# Nanobody variants against PhnA

The target is the PhnA protein from Verrucomicrobiae.

Target sequence: MAALQSFGKDLARRAKSKCELCERAGEKLRIFEVPPEQRDPDMGRCLLLCGRCYEQADEPRRFQPGEHWRVLAGMAWSEIPMVQVMAVRLLRRQQDTQAWAREALATLDLEEEMETLVTECV

Starting nanobody, numbered sequentially like the target: QVQLQESGGGLVQAGGSLRLSCAASGSNPSILASGWYRQAPGKEREFVAAIRESGSIKYADSVKGRFTISRDNAKNTVYLQMNSLKPEDTAVYYCAVHEGDRPSALYWGQGTQVTVSS

In silico complex, binder last:
């Protein structure tokens, strides 16, 4: 916990003080560890998320498919690896109910290494 | 809202070259990637090439070494230079733009026909 908080300043700079999944600004941001949890803290495995994205990414039963997530069609192309990982995971969670999510996923040609990261946890 | 216009398609003999252009209007500064896709009759649309915000580029294996994607940020235009064309490259070519803004979306052009004759 203390080690994660030490990342806060650098994460805020990388994120430009916006949610790293939905790009909403002006909200309190929380440090989210991208699953699976690592033995040692790693800033490269962390995202800054707004409360809505944090709760829905963290808990599948709280996940609400819909228009909030359309931004992921773009964020799946982020050059920040864990943004791409989470964008793809959340798009796949919606692909059975959201035609735009299936379309977005069909535009991707993921490298094997990225696919491995995406599927480490679903 | 981004609007995309492809141009540069046409009929060419095998071994020839074409250059496709995709001009974006109504620009959004949050473009994370631009790309080219193609769809041959009776087949699903397939990935051809993409260029990301940083300039990082990816090609489908079937076009590596023959096709080159590039962009001109001043003109908001993405290009696909297609060399050593084969009949198998015959398809409608579409450009796509991936945005990071809300309400961010995937945007497609109308498509341009490329026909490669033997």
């Amino acid at each position: 916990m203390a080690a994660l908080q030490s990342f806060g300043k650098d994460l805020a700079r990388r994120a430009k003080s916006k949610c790293e999944l939905c790009e909403r600004a002006g909200e309190k941001l929380r440090i989210f560890e991208v699953p699976p949890e690592q033995r040692d803290p790693d800033m490269g495995r962390c995202l800054l998320l707004c409360g809505r994205c944090y709760e829905q990414a963290d808990e599948p039963r709280r996940f609400q498919p819909g228009e909030h997530w359309r931004v992921l069609a773009g964020m799946a192309w982020s050059e920040i690896p864990m943004v791409q990982v989470m964008a793809v995971r959340l798009l796949r969670r919606q692909q059975d109910t959201q035609a735009w999510a299936r379309e977005a996923l069909a535009t991707l040609d993921l490298e094997e290494e990225m696919e491995t990261l995406v599927t480490e946890c679903v | 809202q981004v609007q995309l216009q492809e141009s540069g398609g046409g009929l060419v003999q095998a071994g020839g070259s074409l250059r496709l252009s995709c001009a974006a209007s109504g620009s959004n500064p949050s473009i994370l990637a631009s790309g080219w896709y193609r769809q041959a009759p009776g087949k699903e649309r397939e990935f051809v090439a993409a260029i990301r915000e940083s300039g990082s580029i990816k090609y489908a294996d079937s076009v590596k070494g023959r096709f080159t994607i590039s962009r001109d940020n001043a003109k908001n235009t993405v290009y696909l230079q297609m060399n050593s064309l084969k009949p198998e490259d015959t398809a409608v070519y579409y450009c796509a733009v991936h945005e990071g803004d809300r309400p961010s979306a995937l945007y497609w052009g109308q498509g341009t026909q490329v026909t490669v004759s033997s």

All structures here are predictions, and each statement about binding comes from scoring their interfaces rather than from measurement.

## Contacts across the CDRs

With L32K in CDR1 and R52H in CDR2, predicted affinity decreases sharply. In the starting design, which is the first baseline, L32 rests against the target's G74 and M75. Binder R52 hydrogen-bonds to the target's Q84 and to the backbone of W77 and S78. The variant cannot be placed reliably. A charge on a nonpolar patch and a shorter reach at position 52 are both possible causes.

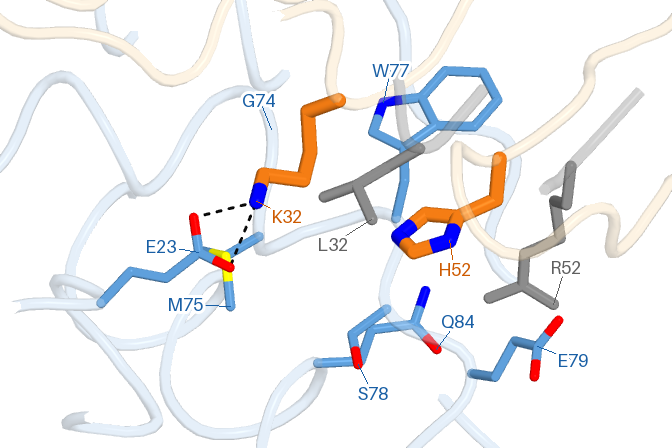
R52H and L32K near target G74, M75, W77 and E79, with old side chains in gray, new ones in orange and target residues in blue. These views use one predicted model apiece and draw its polar contacts as dashes; the text goes by what most predictions agree on, which may be fewer bonds.

The CDR3 pair R102L and L106H is predicted to impair binding. Leucine at 102 removes a positive charge near the target's R24 and meets V71. However, L106 lies against the target's E103 and T107, whereas histidine only grazes A73, and framework W108 loses its hydrogen bond to E103. These losses may outweigh any relief from repulsion.

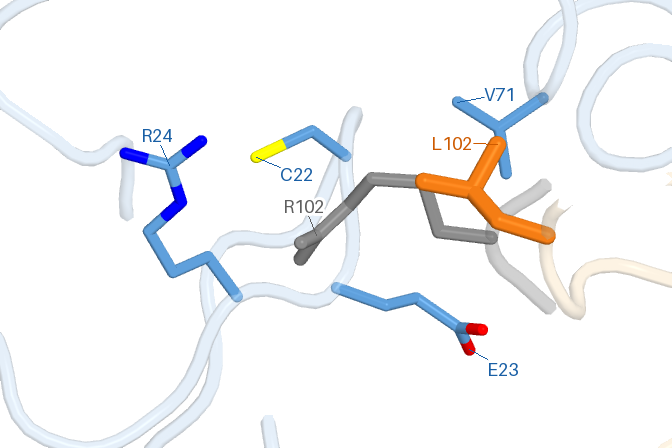
R102L beside target C22, E23, R24 and V71.

G100N with L106M, also in CDR3, is predicted to diminish binding. G100 only brushes the target, while asparagine adds a hydrogen bond to its E23. Methionine keeps the leucine's contacts with target E103 and T107. The contacts do not explain the decline.

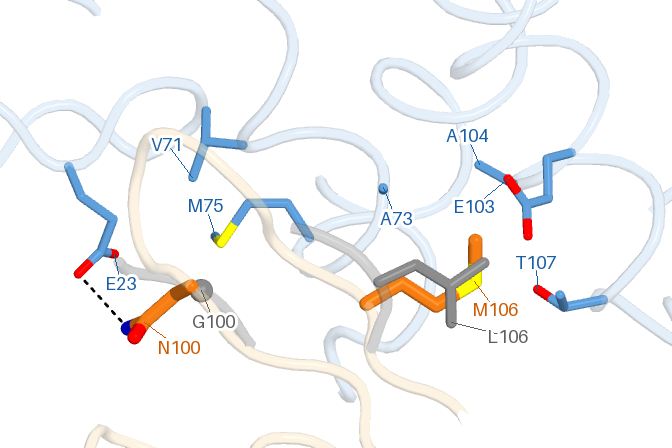
L106M and G100N with target E23, V71, E103 and T107.

Combining R52F in CDR2 with A105G in CDR3 is predicted to improve binding, and this variant becomes the baseline. F52 gives up the arginine's hydrogen bonds and lies against the target's W77 and E79, a reasonable setting for an aromatic ring. Where A105 only skims the target's R70, G105 forms backbone-to-backbone hydrogen bonds with R70 and G74, perhaps because losing the methyl group allows a closer approach. Framework F47 loses contact with target D109. Either mutation, or both, could supply the gain.

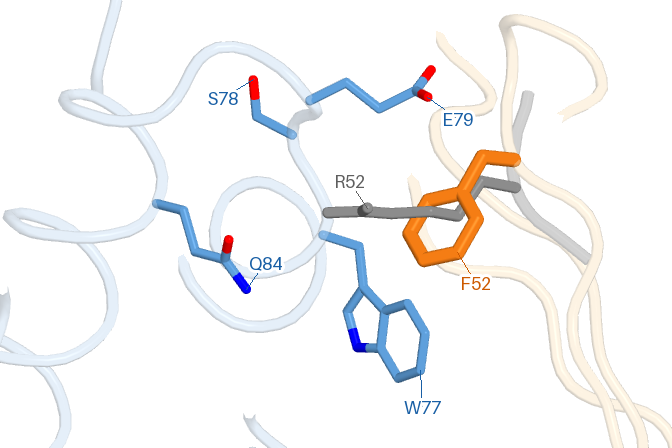
R52F among target W77, S78, E79 and Q84.

## Along CDR3

H98F causes a large decrease in predicted affinity. H98 hydrogen-bonds to the target's W77 and sits against both W77 and T107. Phenylalanine cannot make that bond, and the variant has no dependable docking position. The bond may matter in this baseline, although that need not hold with other surrounding residues.

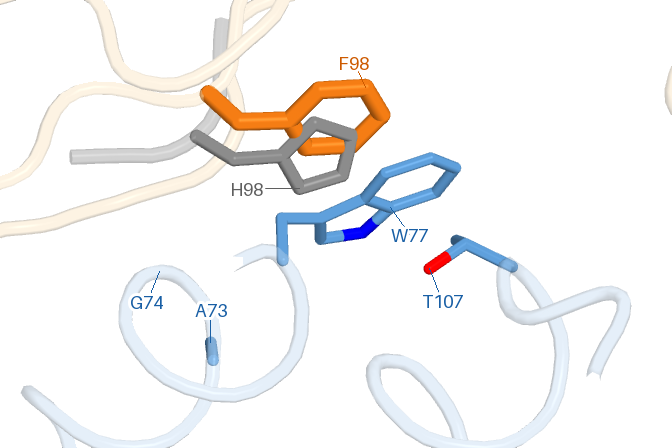
H98F with target A73, G74, W77 and T107.

S104R is predicted to impair binding severely. The serine just reaches the target's R70, and the arginine finds no lasting partner. Bringing another positive charge toward R70 is a plausible cause.

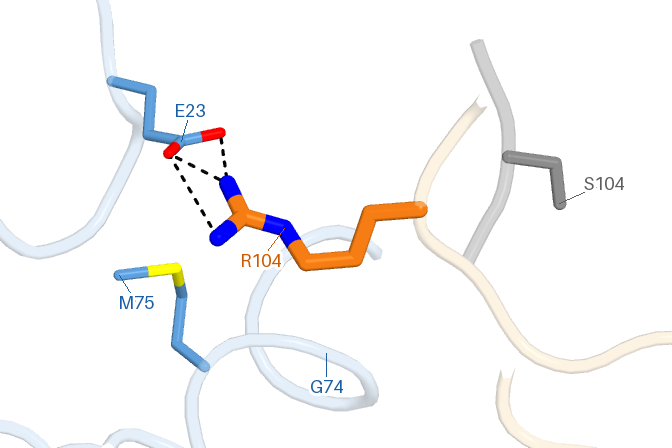
S104R near target E23, G74 and M75, with the old binder laid onto the new pose.

After E99A, predicted affinity decreases steeply. E99 makes only glancing contact with the target's V71 and G74, yet with alanine the model cannot settle on a complex. Such light contacts do not account for the loss; the glutamate may support the loop's shape or charge balance.

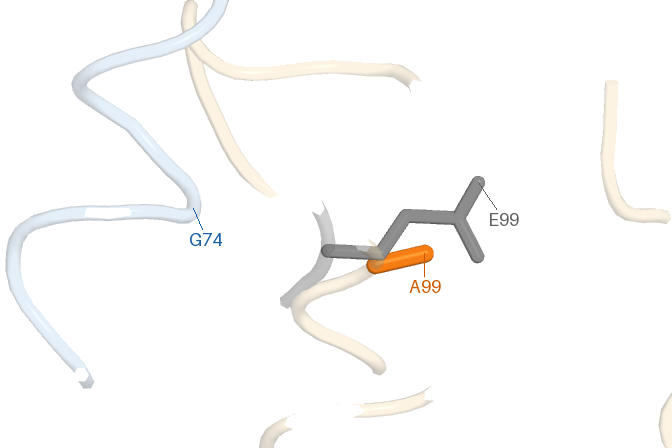
E99A near target G74, with the variant laid onto the baseline's pose.

Pairing H98F with G100A is predicted to diminish binding greatly. The hydrogen bond from H98 to target W77 is again removed, and a methyl group is added where G100 skirts the target's E23, V71 and M75. Placement remains uncertain, so G100A does not offset H98F.

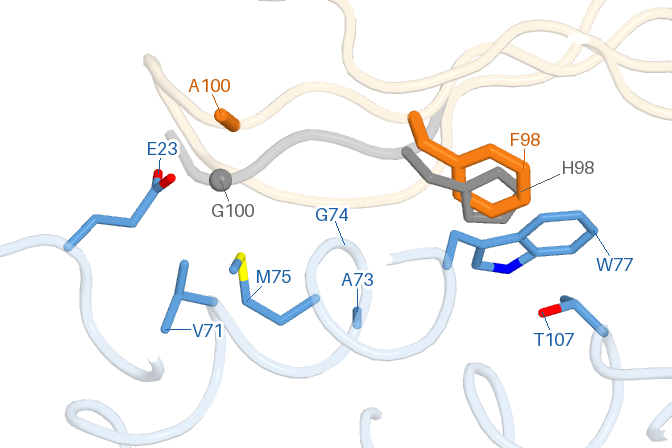
H98F and G100A with target E23, V71, M75, W77 and T107.

R102D brings a large drop in predicted affinity. R102 touches the target's V71 and lies near the like-charged R24, so an acid might seem a natural fit. The variant nevertheless has no trustworthy binding mode. The arginine's long chain may provide packing that a short aspartate cannot, or the nearby target E23 may disfavor a negative charge.

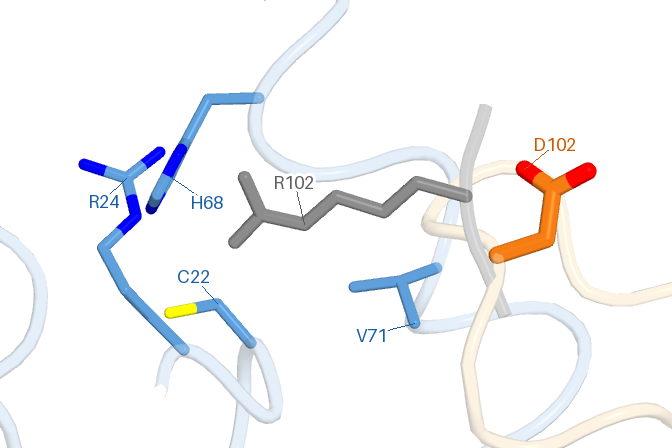
R102D near target C22, R24, H68 and V71, with the variant laid onto the baseline's pose.

## CDR2 and the neighboring loops

F52P and R102Y together are predicted to impair binding heavily. F52's contacts with target W77 and E79 disappear, as does R102's with V71, and neither replacement engages the target consistently. Binder S54 also loses its backbone hydrogen bond to E79, although framework F47 regains target D109. Proline may distort CDR2, but the tyrosine could contribute too.

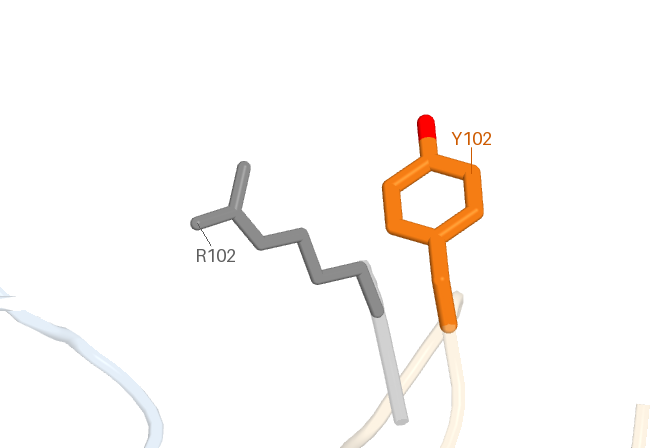
R102Y with the old binder laid onto the new pose and no target residue close enough to be drawn.

S104Y leaves predicted affinity essentially unchanged, and the baseline keeps its serine. Tyrosine lies against the target's R70, which serine only grazes, but the extra contact brings no clear benefit. Since a large ring fits here, the effect of S104R probably reflects charge more than bulk.

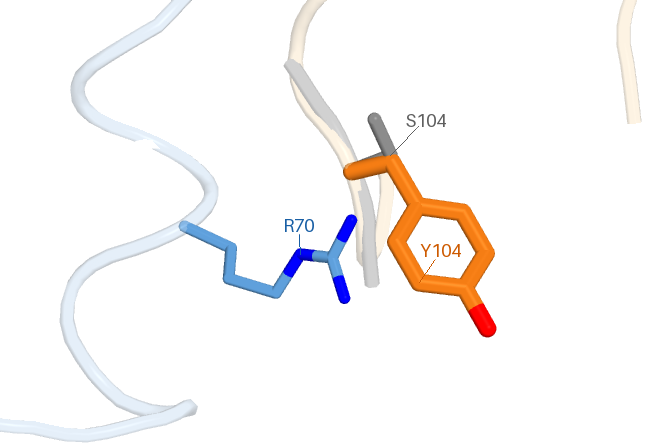
S104Y beside target R70.

For F52P with D101S in CDR3, predicted affinity decreases dramatically. P52 retains only a trace of the phenylalanine's contact with target W77, and S101 loses the aspartate's light touch on V71. Once more, binder S54 loses its backbone bond to target E79 while F47 regains D109. This repeated pattern suggests that proline disturbs CDR2, though it is never tested alone.

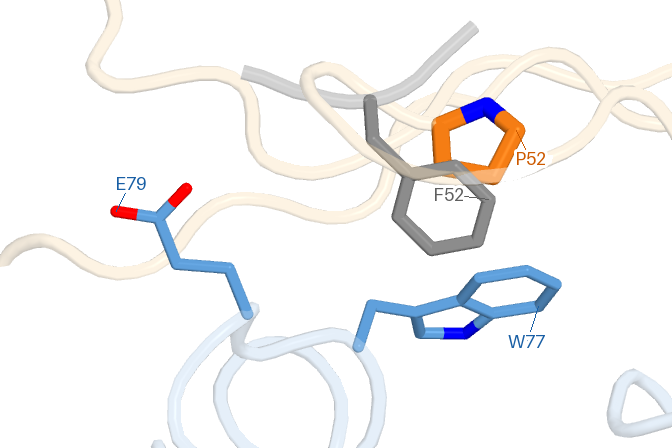
F52P with target W77 and E79.

L32T with S54R is predicted to diminish binding substantially. In the baseline, L32 covers the target's G74, M75 and W77, and S54 hydrogen-bonds to target E79 through both backbone and side chain. No reliable complex emerges. Threonine may cover the nonpolar patch poorly, or arginine may be too long for the serine's close fit, despite the favorable charge.

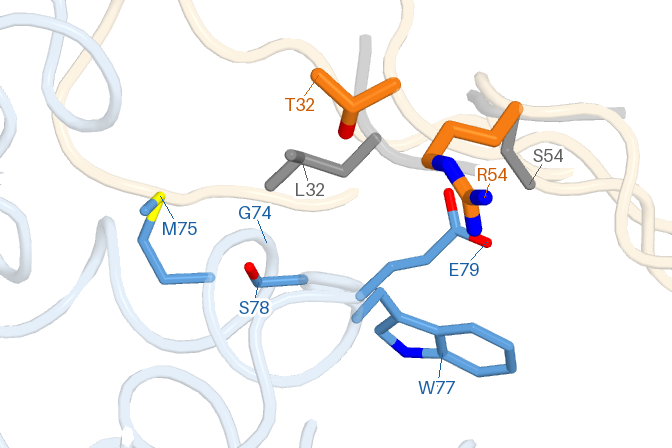
S54R and L32T near target G74, M75, W77 and E79, with the variant laid onto the baseline's pose.

Introducing K58N in CDR2 and G100D in CDR3 makes predicted affinity fall sharply. K58 forms salt bridges with the target's D109 and E111 and hydrogen-bonds to the D109 backbone. Asparagine lacks that charge and reach, while D100 puts an acid where glycine lies near target E23. Either could explain why the variant's position is unresolved.

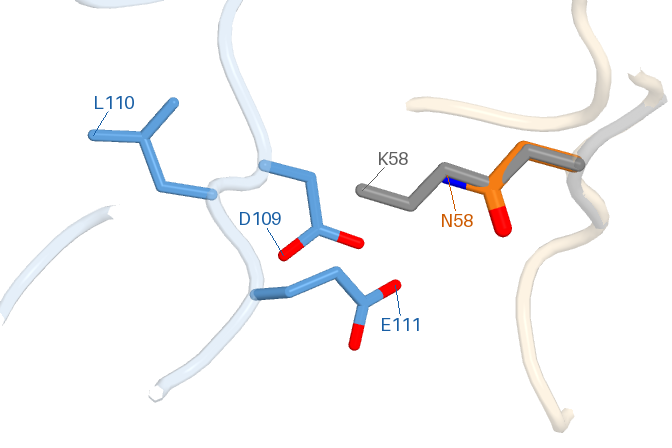
K58N near target D109, L110 and E111, with the variant laid onto the baseline's pose.

## CDR1 and CDR3

S30R in CDR1 is predicted to boost binding and joins the baseline. The serine's hydrogen bond to target E23 becomes a salt bridge, and this charge pairing is the likely source of the gain. Nearby contacts shift as well: binder L32 trades target G74 for S78, and binder R102 now rests against target R24.

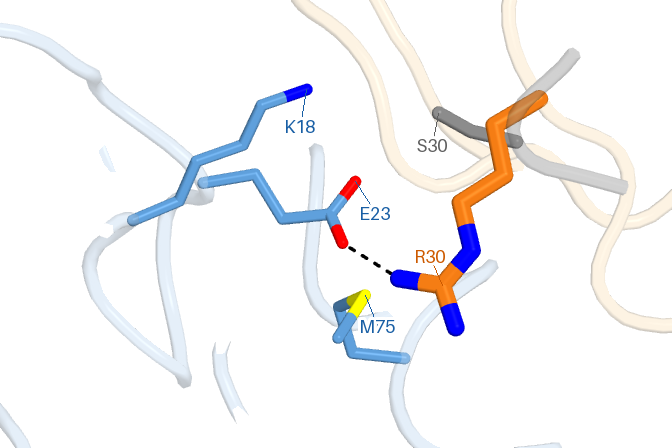
S30R with target K18, E23 and M75.

On this baseline, S104R again lowers predicted affinity by a wide margin. The serine's faint contact with target R70 gives way to a complex that cannot be modelled with confidence. The result is consistent with repulsion near R70, which R30 does not overcome.

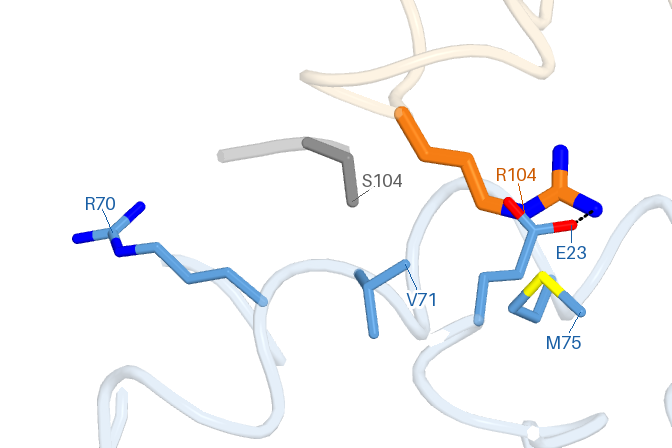
S104R with target E23, R70, V71 and M75.

E99A combined with S104R is predicted to impair binding drastically. In the baseline, E99 brushes the target's V71, G74 and M75, and S104 brushes R70; the variant has no well-defined placement. Both mutations make CDR3 more positive, which may suit this part of the target poorly.

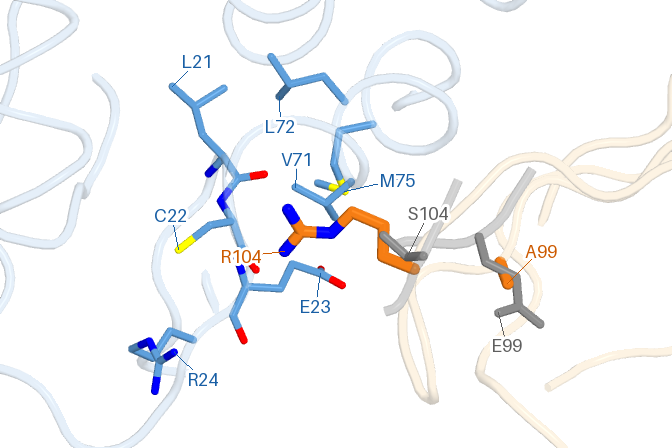
S104R and E99A near target E23, R24, V71 and M75, with the variant laid onto the baseline's pose.

With H98F and P103A, predicted affinity increases, and both mutations are kept. F98 loses the histidine's hydrogen bond but still sits against the target's W77 and T107. A103 lightly touches target R70, whereas the proline has no consistent contact. The bond to W77 therefore appears dispensable here. Removing proline may let CDR3 accommodate the phenyl ring, but R30 is also new since the earlier H98F variants, so the cause is not isolated.

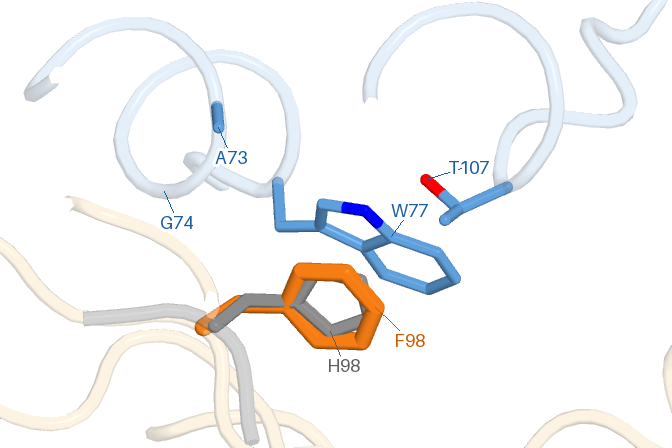
H98F with target A73, G74, W77 and T107.

## What the target wants

The best design carries S30R, R52F, H98F, P103A and A105G. Its predicted affinity is far above that of the starting nanobody, and its interface is modelled with confidence.

Final sequence: QVQLQESGGGLVQAGGSLRLSCAASGSNPRILASGWYRQAPGKEREFVAAIFESGSIKYADSVKGRFTISRDNAKNTVYLQMNSLKPEDTAVYYCAVFEGDRASGLYWGQGTQVTVSS

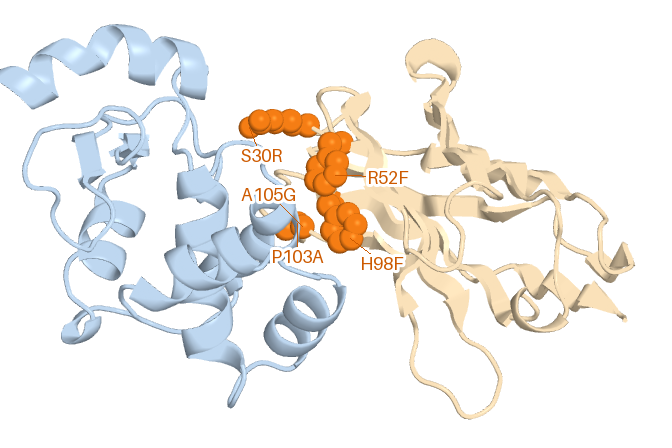
The final complex, with the target in pale blue, the binder in pale orange and side chains that differ from the start as orange spheres.

The predictions favor a nonpolar and aromatic cluster around the target's W77, made of binder L32, A33, A50, F52 and F98. F98 is favored only in the design that also carries R30 and A103. Glycine at binder position 105 appears to suit a close backbone approach to the target helix at R70 and G74. Binder L106 and framework Y37 and W108 cover the target's E103 and T107, with the two aromatics adding hydrogen bonds.

Around this core, the predictions favor polar partners for the target's acidic loop residues: arginine at 30 for E23, a small serine at 54 for E79, and lysine at 58 for the D109 backbone. Of these, only position 30 is tested alone.

The predictions disfavor arginine at binder position 104, alanine at 99 and aspartate at 102. Proline at 52 and replacements of L32, G100 or L106 also fare poorly, though always alongside another mutation. An apparent charge clash, as at binder R102, or a faint contact, as at E99, does not mean that a residue is safe to replace.